Fitting a minibinder to MraZ

A single tryptophan stands among the residues of this site on MraZ, a transcriptional regulator, here from an Alphaproteobacteria bacterium. A 69-residue helical minibinder was modelled against it and changed one mutant at a time, each built on the running best and compared with it. All structures and binding changes here are computational predictions, not observations.

The target sequence: MRVSGQYDAKLDAKGRVIVPAAHRRAIPQDAEMRLLAAPVFDDRKAIFFCEENYLQNWAKDIHEKLKDARTAGGTPVDSGKIVSLFVGSSREAQIDGQGRLLLPQDFRQACGIKNEARFIGTVGIIEIWKPDAHDEWARNVAAELDENTKARIRFGGFLQSESGS

The starting binder: SEEEKRLFVKYIQLMLEAAETNLRIMELMNERSERGEGKSEEEKRLRRKLEELFKQMRETLREMARAAQ

This is the structural model for those sequences.
């Protein structure tokens, strides 16, 4: 989690926002970038901006974990449904020649983003928040510091290899 | 453990149901925005369902943490 990479910016009338220069430089040349509204699968009210292969790798990791769980008597979960709901609901996104990113209206509305957005750089993902919603979320996370294991299966929260410890 | 694996499946099932619920909410928001209308009763019901699903997801994570001890 990278709190030091936090930047606030204003949206124009079309819903475009300048992506911080530091975050733009971290994006590989010709990367296929996507937007995903986190409220689809998480209680964070943020838009995630990431490479398409990040989404695919996360879906693959969930699929592998579901395979491991099938012998525990669990009901089968169709991994194709995961791909359909999460990867298929994402949107292609490009930063334009002026460094602007269009935030789709339905994503903005799902996350409560209106005239201002906060960019948070993390490992593999740029999170885009309404500033006061991010403040509220950060206070709640601080109140639940003993819940460290929850992040392992959340999108954007996968922090460690599993391997035996 | 077998309990951790069962709870993981439950968490993913809840997450998928939350995703389907939220996608329907987004469809309803888009439709009413085009018409300039307020929230429908269906949208309000789905938002309450989504909050309940997130509560269940948090509890399931808590149970997994306890089972991992």
């Amino acid at each position: 989690m990278r709190v030091s990479g936090q930047y606030d910016a204003k949206l124009d009338a079309k819903g475009r926002v300048i992506v911080p220069a530091a975050h733009r430089r971290a994006i590989p040349q010709d990367a296929e970038m996507r937007l995903l509204a986190a409220p689809v699968f998480d209680d964070r009210k943020a838009i995630f901006f990431c490479e398409e292969n990040y989404l695919q790798n996360w879906a693959k990791d969930i699929h592998e974990k579901l395979k491991d769980a099938r012998t525990a008597g669990g009901t089968p979960v169709d991994s194709g449904k995961i791909v359909s709901l999460f990867v298929g609901s994402s949107r292609e996104a490009q930063i334009d020649g002026q460094g602007r990113l269009l935030l789709p209206q339905d994503f903005r509305q799902a996350c409560g983003i209106k005239n201002e957005a906060r960019f948070i750089g993390t490992v593999g993902i740029i999170e885009i928040w309404k500033p006061d919603a991010h403040d509220e979320w950060a206070r709640n996370v601080a109140a639940e510091l003993d819940e460290n294991t929850k992040a392992r299966i959340r999108f954007g929260g996968f922090l460690q290899s599993e391997s035996g410890s | 453990s077998e309990e951790e694996k069962r709870l993981f499946v439950k968490y993913i099932q809840l997450m998928l149901e939350a995703a389907e619920t939220n996608l329907r909410i987004m469809e309803l928001m888009n439709e009413r925005s085009e018409r300039g209308e307020g929230k429908s009763e269906e949208e309000k019901r789905l938002r309450r369902k989504l909050e309940e699903l997130f509560k269940q997801m948090r509890e399931t994570l808590r149970e997994m943490a306890r089972a991992a001890q």

The first mutant changed Asn22 to Ser in the binder's first helix and Ala65 to Asn in its second. Neither old residue had reliable contacts, because the starting design could not be placed on the target with confidence. The pair was predicted to strengthen binding and became the running best. Ser22 hydrogen-bonded to the backbone of target Pro39 and Val40, while Asn65 only grazed target Thr149. A short hydroxyl side chain may suit this close approach to the backbone, though neither substitution was tested alone.

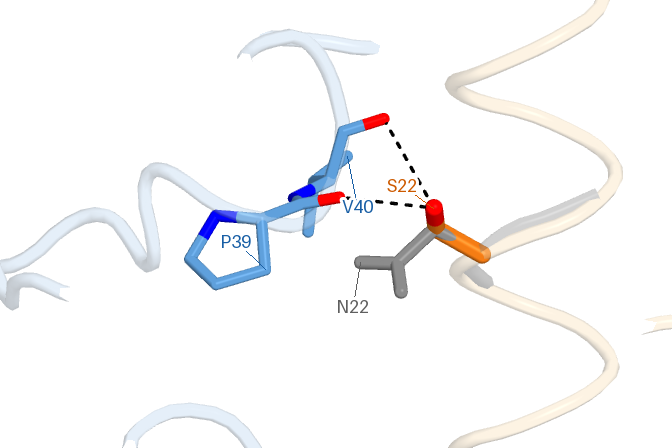
Binder Asn22 to Ser beside target Pro39 and Val40, with the old side chain gray, the new one orange and target residues blue. Throughout, dashed lines are the polar contacts of just the one model drawn; the text follows the consensus of the predictions, so the two can differ.

Next came Glu20 to Phe and Asn30 to Tyr, both in the first helix. Glu20 had formed a salt bridge with target Lys81 and leaned on Leu85, whereas Asn30 had no consistent partner. This was a poorer predicted binder, with no dependable placement, and it was dropped. Phenylalanine cannot pair with a lysine's charge, which may be part of the reason.

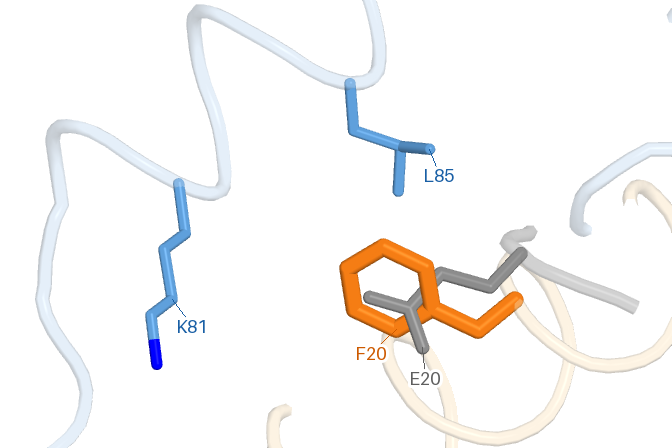
Binder Glu20 to Phe, with target Lys81 and Leu85.

Phe8 to Tyr altered a first-helix ring that nestled among target Ile62, Lys65, Leu66 and Ile153. The substitution was computed to be unfavorable, and the model no longer settled on a binding position. Tyrosine adds only a hydroxyl, so this largely nonpolar pocket probably lacks room or a partner for one. Phe8 stayed.

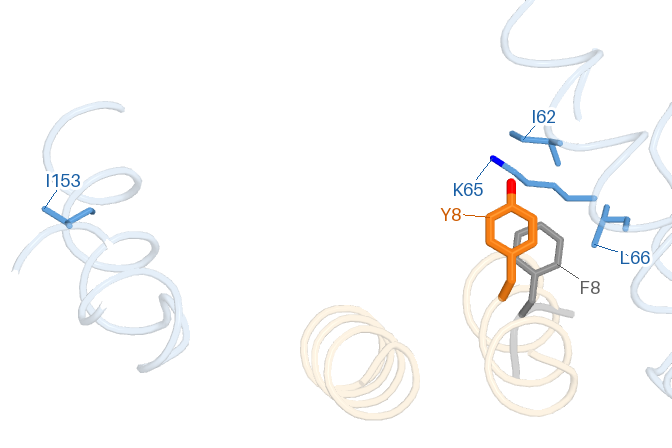
Binder Phe8 to Tyr among target Ile62, Lys65, Leu66 and Ile153.

In the second helix, Phe54 to Arg replaced a ring lying against the target loop at Asp42 and Asp43 and the adjoining Phe41. The predicted effect was positive, and Arg54 was carried forward. It hydrogen-bonded to the backbone of target Pro39 and Asp42 while staying against both aspartates. A positively charged hydrogen-bond donor plausibly suits this acidic patch better than a nonpolar ring. The first helix also adjusted: binder Leu16 and Ala19 picked up target Leu85, and Met26 reached target Ala110, although Ala19 and Ser22 each gave up an interaction with target Val40.

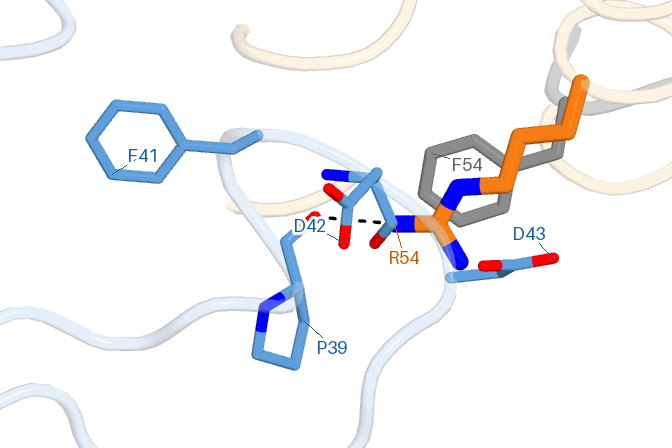
Binder Phe54 to Arg, with target Pro39, Phe41, Asp42 and Asp43.

Another mutant combined Glu20 to Asp with Met29 to Ile. Glu20 had been paired with target Lys81, and Met29, further along the first helix, rested on target Gln109 and Ala110. The mutant was predicted to impair binding severely and was set aside. Asp20 lost the salt bridge and merely brushed target Leu85, while Ile29 kept only Gln109. Nearby contacts shifted too, with binder Ala19 leaving target Phe86. Both replacements have less reach, so either may have fallen short of its partners.

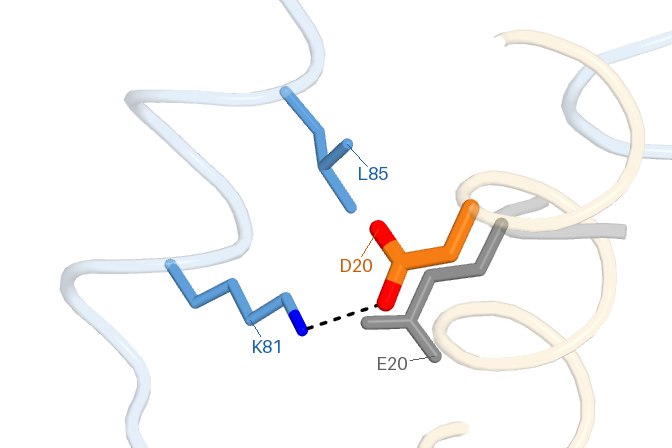
Binder Glu20 to Asp, with target Lys81 and Leu85.

Glu2 to Tyr and Leu61 to Ala followed. Glu2, at the start of the first helix, scarcely met target Ala72; Leu61, in the second, lay against target Thr149 and Ile153. Together they were computed to be favorable, giving a new running best. Tyr2 settled onto Ala72, Ala61 retained only Thr149, and binder Asn65 lost touch with target Asp146. The ring may offer a useful nonpolar surface, or alanine may relieve crowding, but the contacts alone do not account for the gain.

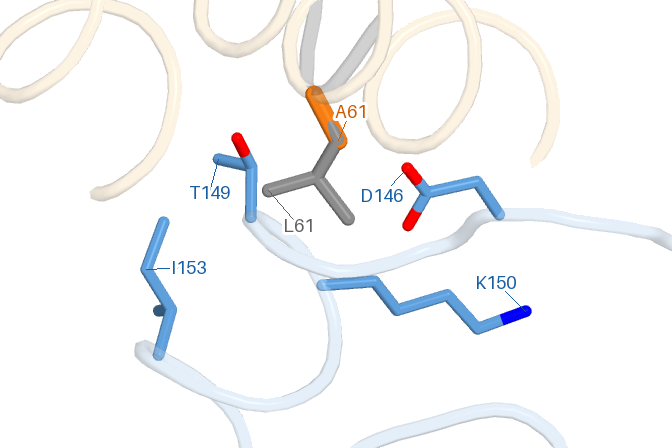
Binder Leu61 to Ala near target Asp146, Thr149, Lys150 and Ile153.

Binder Arg58 to Lys changed a second-helix residue that formed a salt bridge with target Asp43. Predicted binding was essentially unchanged, and arginine remained. Lysine made the same bridge, suggesting that either positive side chain can serve.

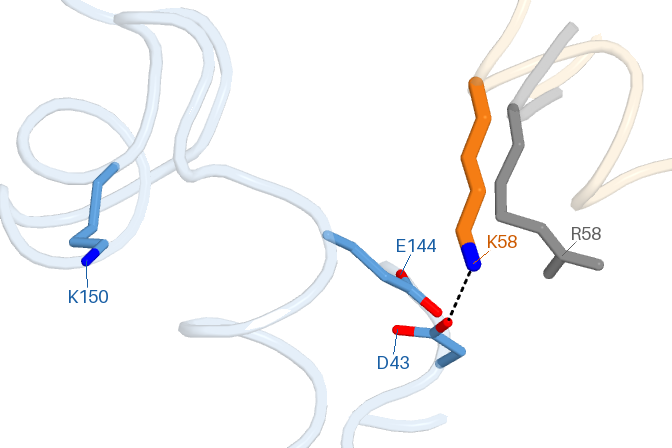
Binder Arg58 to Lys, with target Asp43, Glu144 and Lys150.

Phe8 to Lys was then paired with Gln13 to Asn. Phe8 occupied its pocket by target Ile62 and Leu66, and Gln13, also in the first helix, touched the target loop residue Val77. The result was a far poorer predicted binder with no reliable placement, and it was discarded. Putting a charge in a pocket that had already disfavored tyrosine is a likely cause, though shortening Gln13 could have contributed.

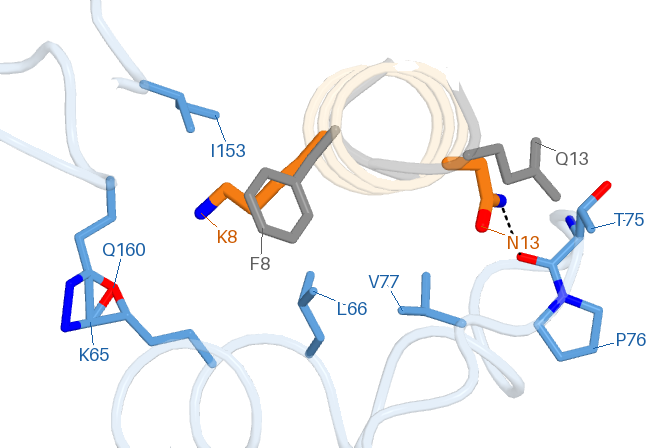
Binder Phe8 to Lys and Gln13 to Asn, with target residues including Lys65, Leu66, Val77 and Ile153.

Leu16 to Ser and Met26 to Leu both fell on the first helix. Leu16 sat against target Lys81, Ile82 and Leu85, and Met26 against target Ala37, Phe107 and Ala110. The predicted effect was strongly negative, with the binder's position left uncertain, so neither was kept. Serine removes most of a hydrophobic side chain, and branched leucine may not fit where flexible methionine did; their shares cannot be separated.

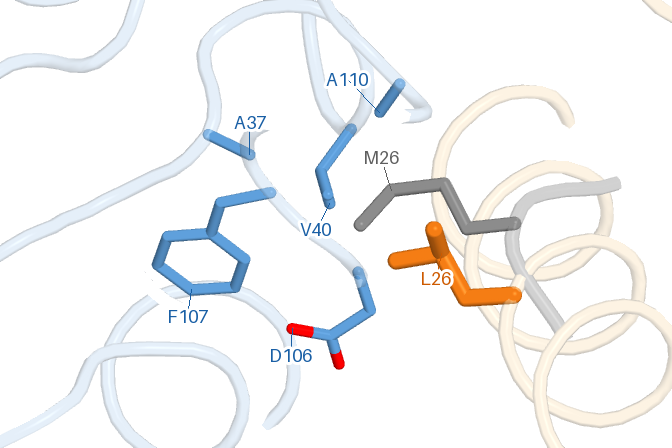
Binder Met26 to Leu, with target Ala37, Val40, Asp106, Phe107 and Ala110.

The next mutant carried Met15 to Leu and Met57 to Lys. In the first helix, Met15 contacted the site's tryptophan, target Trp58, along with Phe86. In the second, Met57 only skimmed target Phe41. The pair was predicted to improve binding and joined the running best. Leu15 kept both aromatic partners, and Lys57 added a hydrogen bond to the backbone of Phe41, although binder Arg54 no longer pressed against target Asp42. Another donor near the acidic loop could explain the gain, as could a snugger fit for leucine.

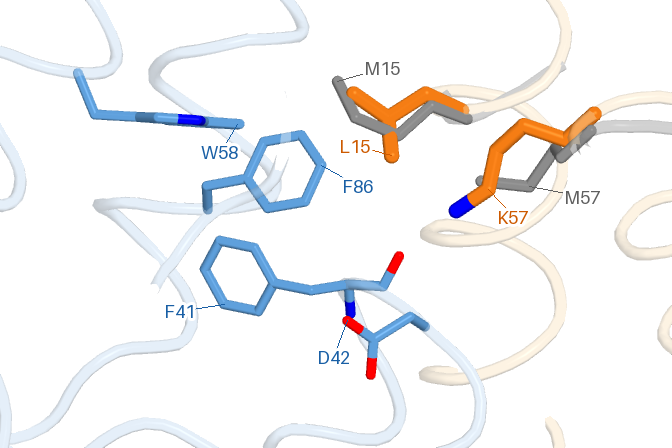
Binder Met15 to Leu and Met57 to Lys, with target Phe41, Asp42, Trp58 and Phe86.

Ala19 to Tyr and Leu23 to Tyr changed neighboring turns of the first helix. Both old residues touched target Val40 and Leu85, with Ala19 also meeting Phe86 and Leu23 meeting Ser89. The mutant was computed to be highly unfavorable and was abandoned, having no trustworthy position on the target. Where even alanine reaches the opposite surface, there is probably too little space for these large rings.

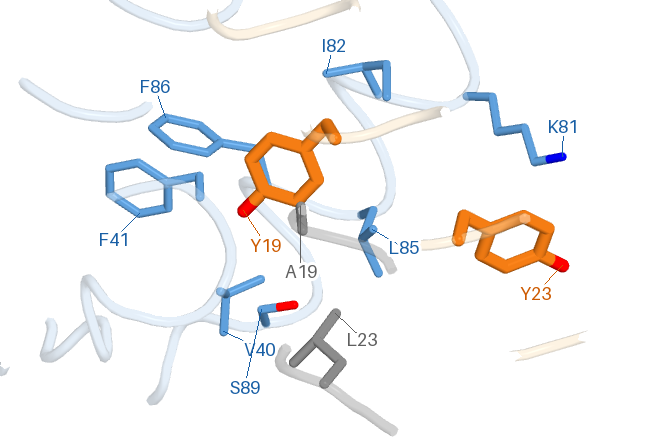
Binder Ala19 to Tyr and Leu23 to Tyr, with target residues including Val40, Leu85, Phe86 and Ser89.

Ser22 to Gly and Arg54 to His involved residues that both hydrogen-bonded to the backbone of target Pro39, with Arg54 also bonding to that of Asp42. They were predicted to weaken binding greatly and were not adopted. His54 kept the Asp42 bond and lay along target Phe41 to Asp43, but Gly22 made only glancing contact with target Val40, which binder Ala19 no longer touched. Leaving Pro39 without its bonds probably mattered, and glycine may also loosen the helix.

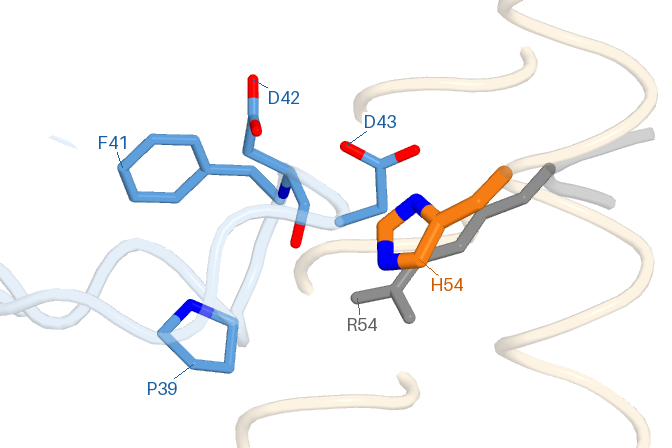
Binder Arg54 to His, with target Pro39, Phe41, Asp42 and Asp43.

Leu15 to Ala came together with Glu20 to Tyr. Leu15 had rested on target Trp58 and Phe86, and Glu20 on target Leu85 while bridging to Lys81. This was a much poorer predicted binder and went no further. Ala15 had no lasting target contact, and binder Ala19 lost Phe86. Tyr20 kept Leu85 but traded the salt bridge for a hydrogen bond to the Lys81 backbone, which apparently could not make up for the lost charge pair and aromatic contacts.

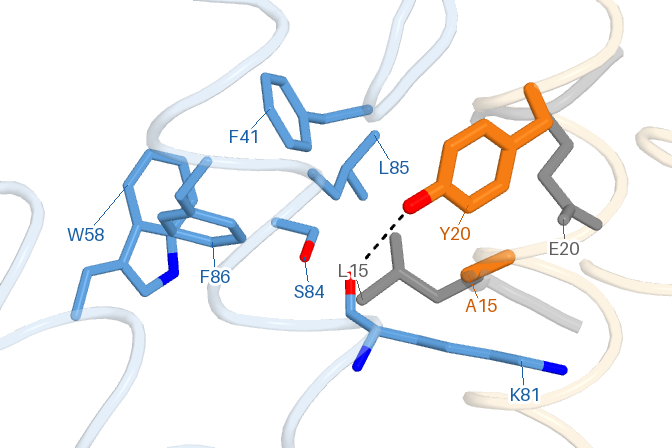
Binder Leu15 to Ala and Glu20 to Tyr, with target residues including Trp58, Lys81, Leu85 and Phe86.

Near the start of the first helix, Tyr2 to Val was combined with Val9 to Thr. Tyr2 lay on target Ala72, while Val9 lightly brushed target Leu66, Ala69, Thr75 and Val77. The predicted effect was neutral, so the running best stood. Val2 hardly reached Ala72, but Thr9 sat more firmly against Thr75 and Val77, and binder Asn30 gained target Asp106. These positions may be tolerant, or the changes may have cancelled.

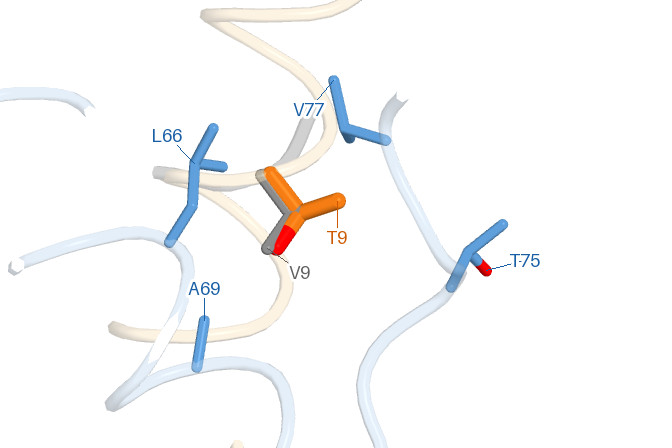
Binder Val9 to Thr, with target Leu66, Ala69, Thr75 and Val77.

Arg54 to Phe and Asn65 to Ala restored two starting residues in the second helix. Arg54 had been bonded to the backbone of target Pro39 and Asp42, and Asn65 by now to target Thr149. The pair was predicted to impair binding sharply and was rejected. Phe54 lay against target Asp42 and Asp43 without those bonds, Ala65 had no regular partner, and binder Lys57 lost its bond to target Phe41. New first-helix contacts did not compensate. This fits the earlier, isolated preference for arginine, although losing Asn65 may have added to the cost.

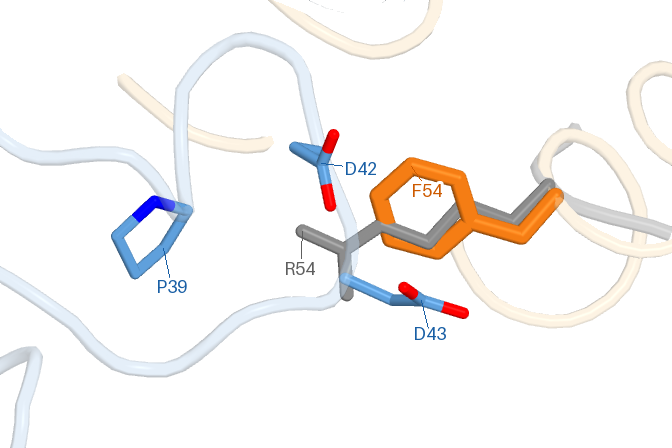
Binder Arg54 to Phe, with target Pro39, Asp42 and Asp43.

Ile12 to Met was tried with Glu20 to Arg. Ile12, in the first helix, contacted target Ile62 and Leu66, and Glu20 still paired with target Lys81. The predicted effect was negative, and neither was retained. Met12 extended its reach to target Val77 and Ile82, but binder Leu15 lost target Trp58, and Arg20 put a positive charge close to Lys81. Repulsion is a plausible cause, though position 20 was never changed alone.

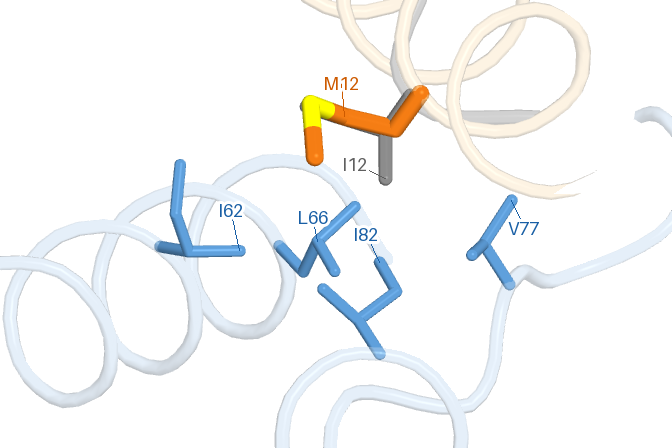
Binder Ile12 to Met, with target Ile62, Leu66, Val77 and Ile82.

The best design overall therefore carried Glu2 to Tyr, Met15 to Leu, Asn22 to Ser, Phe54 to Arg, Met57 to Lys, Leu61 to Ala and Ala65 to Asn. It was a far better predicted binder than the start, with a confidently modelled interface.

Its sequence: SYEEKRLFVKYIQLLLEAAETSLRIMELMNERSERGEGKSEEEKRLRRKLEELRKQKRETAREMNRAAQ

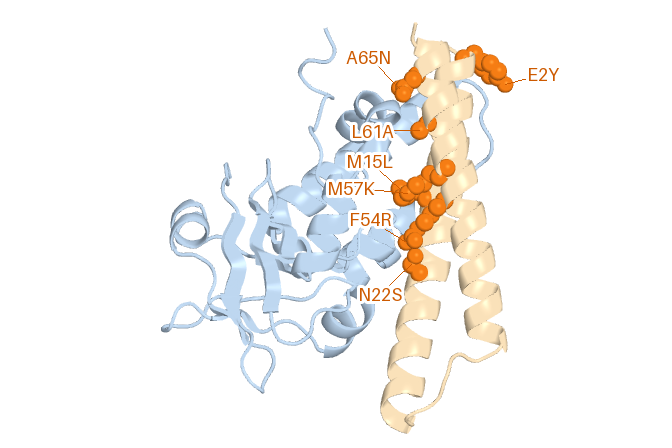
The final complex, with the target pale blue, the binder pale orange and side chains that differ from the start as orange spheres.

The predictions favor a first helix with a closely fitted nonpolar face. That means phenylalanine at binder position 8 for the pocket by target Ile62 and Leu66, with isoleucine beside it at 12, and leucine at 15 against target Trp58 and Phe86. Binder Leu16, Ala19 and Leu23 cover target Leu85 and its neighbors, and Met26 reaches target Phe107 and Ala110. Around that face, the model prefers glutamate at 20 for target Lys81 and serine at 22 for the backbone of target Pro39.

On the second helix, it favors long, positive side chains at 54, 57 and 58, facing the target's backbone and aspartates from Pro39 to Asp43, with Ala61 and Asn65 meeting target Thr149. The predictions argue against a polar group at 8 or a ring at 54. Less directly, since the evidence comes from paired substitutions, they also discourage bulky rings at 19 and 23, small residues at 15 and 16, and anything at 20 that gives up the salt bridge.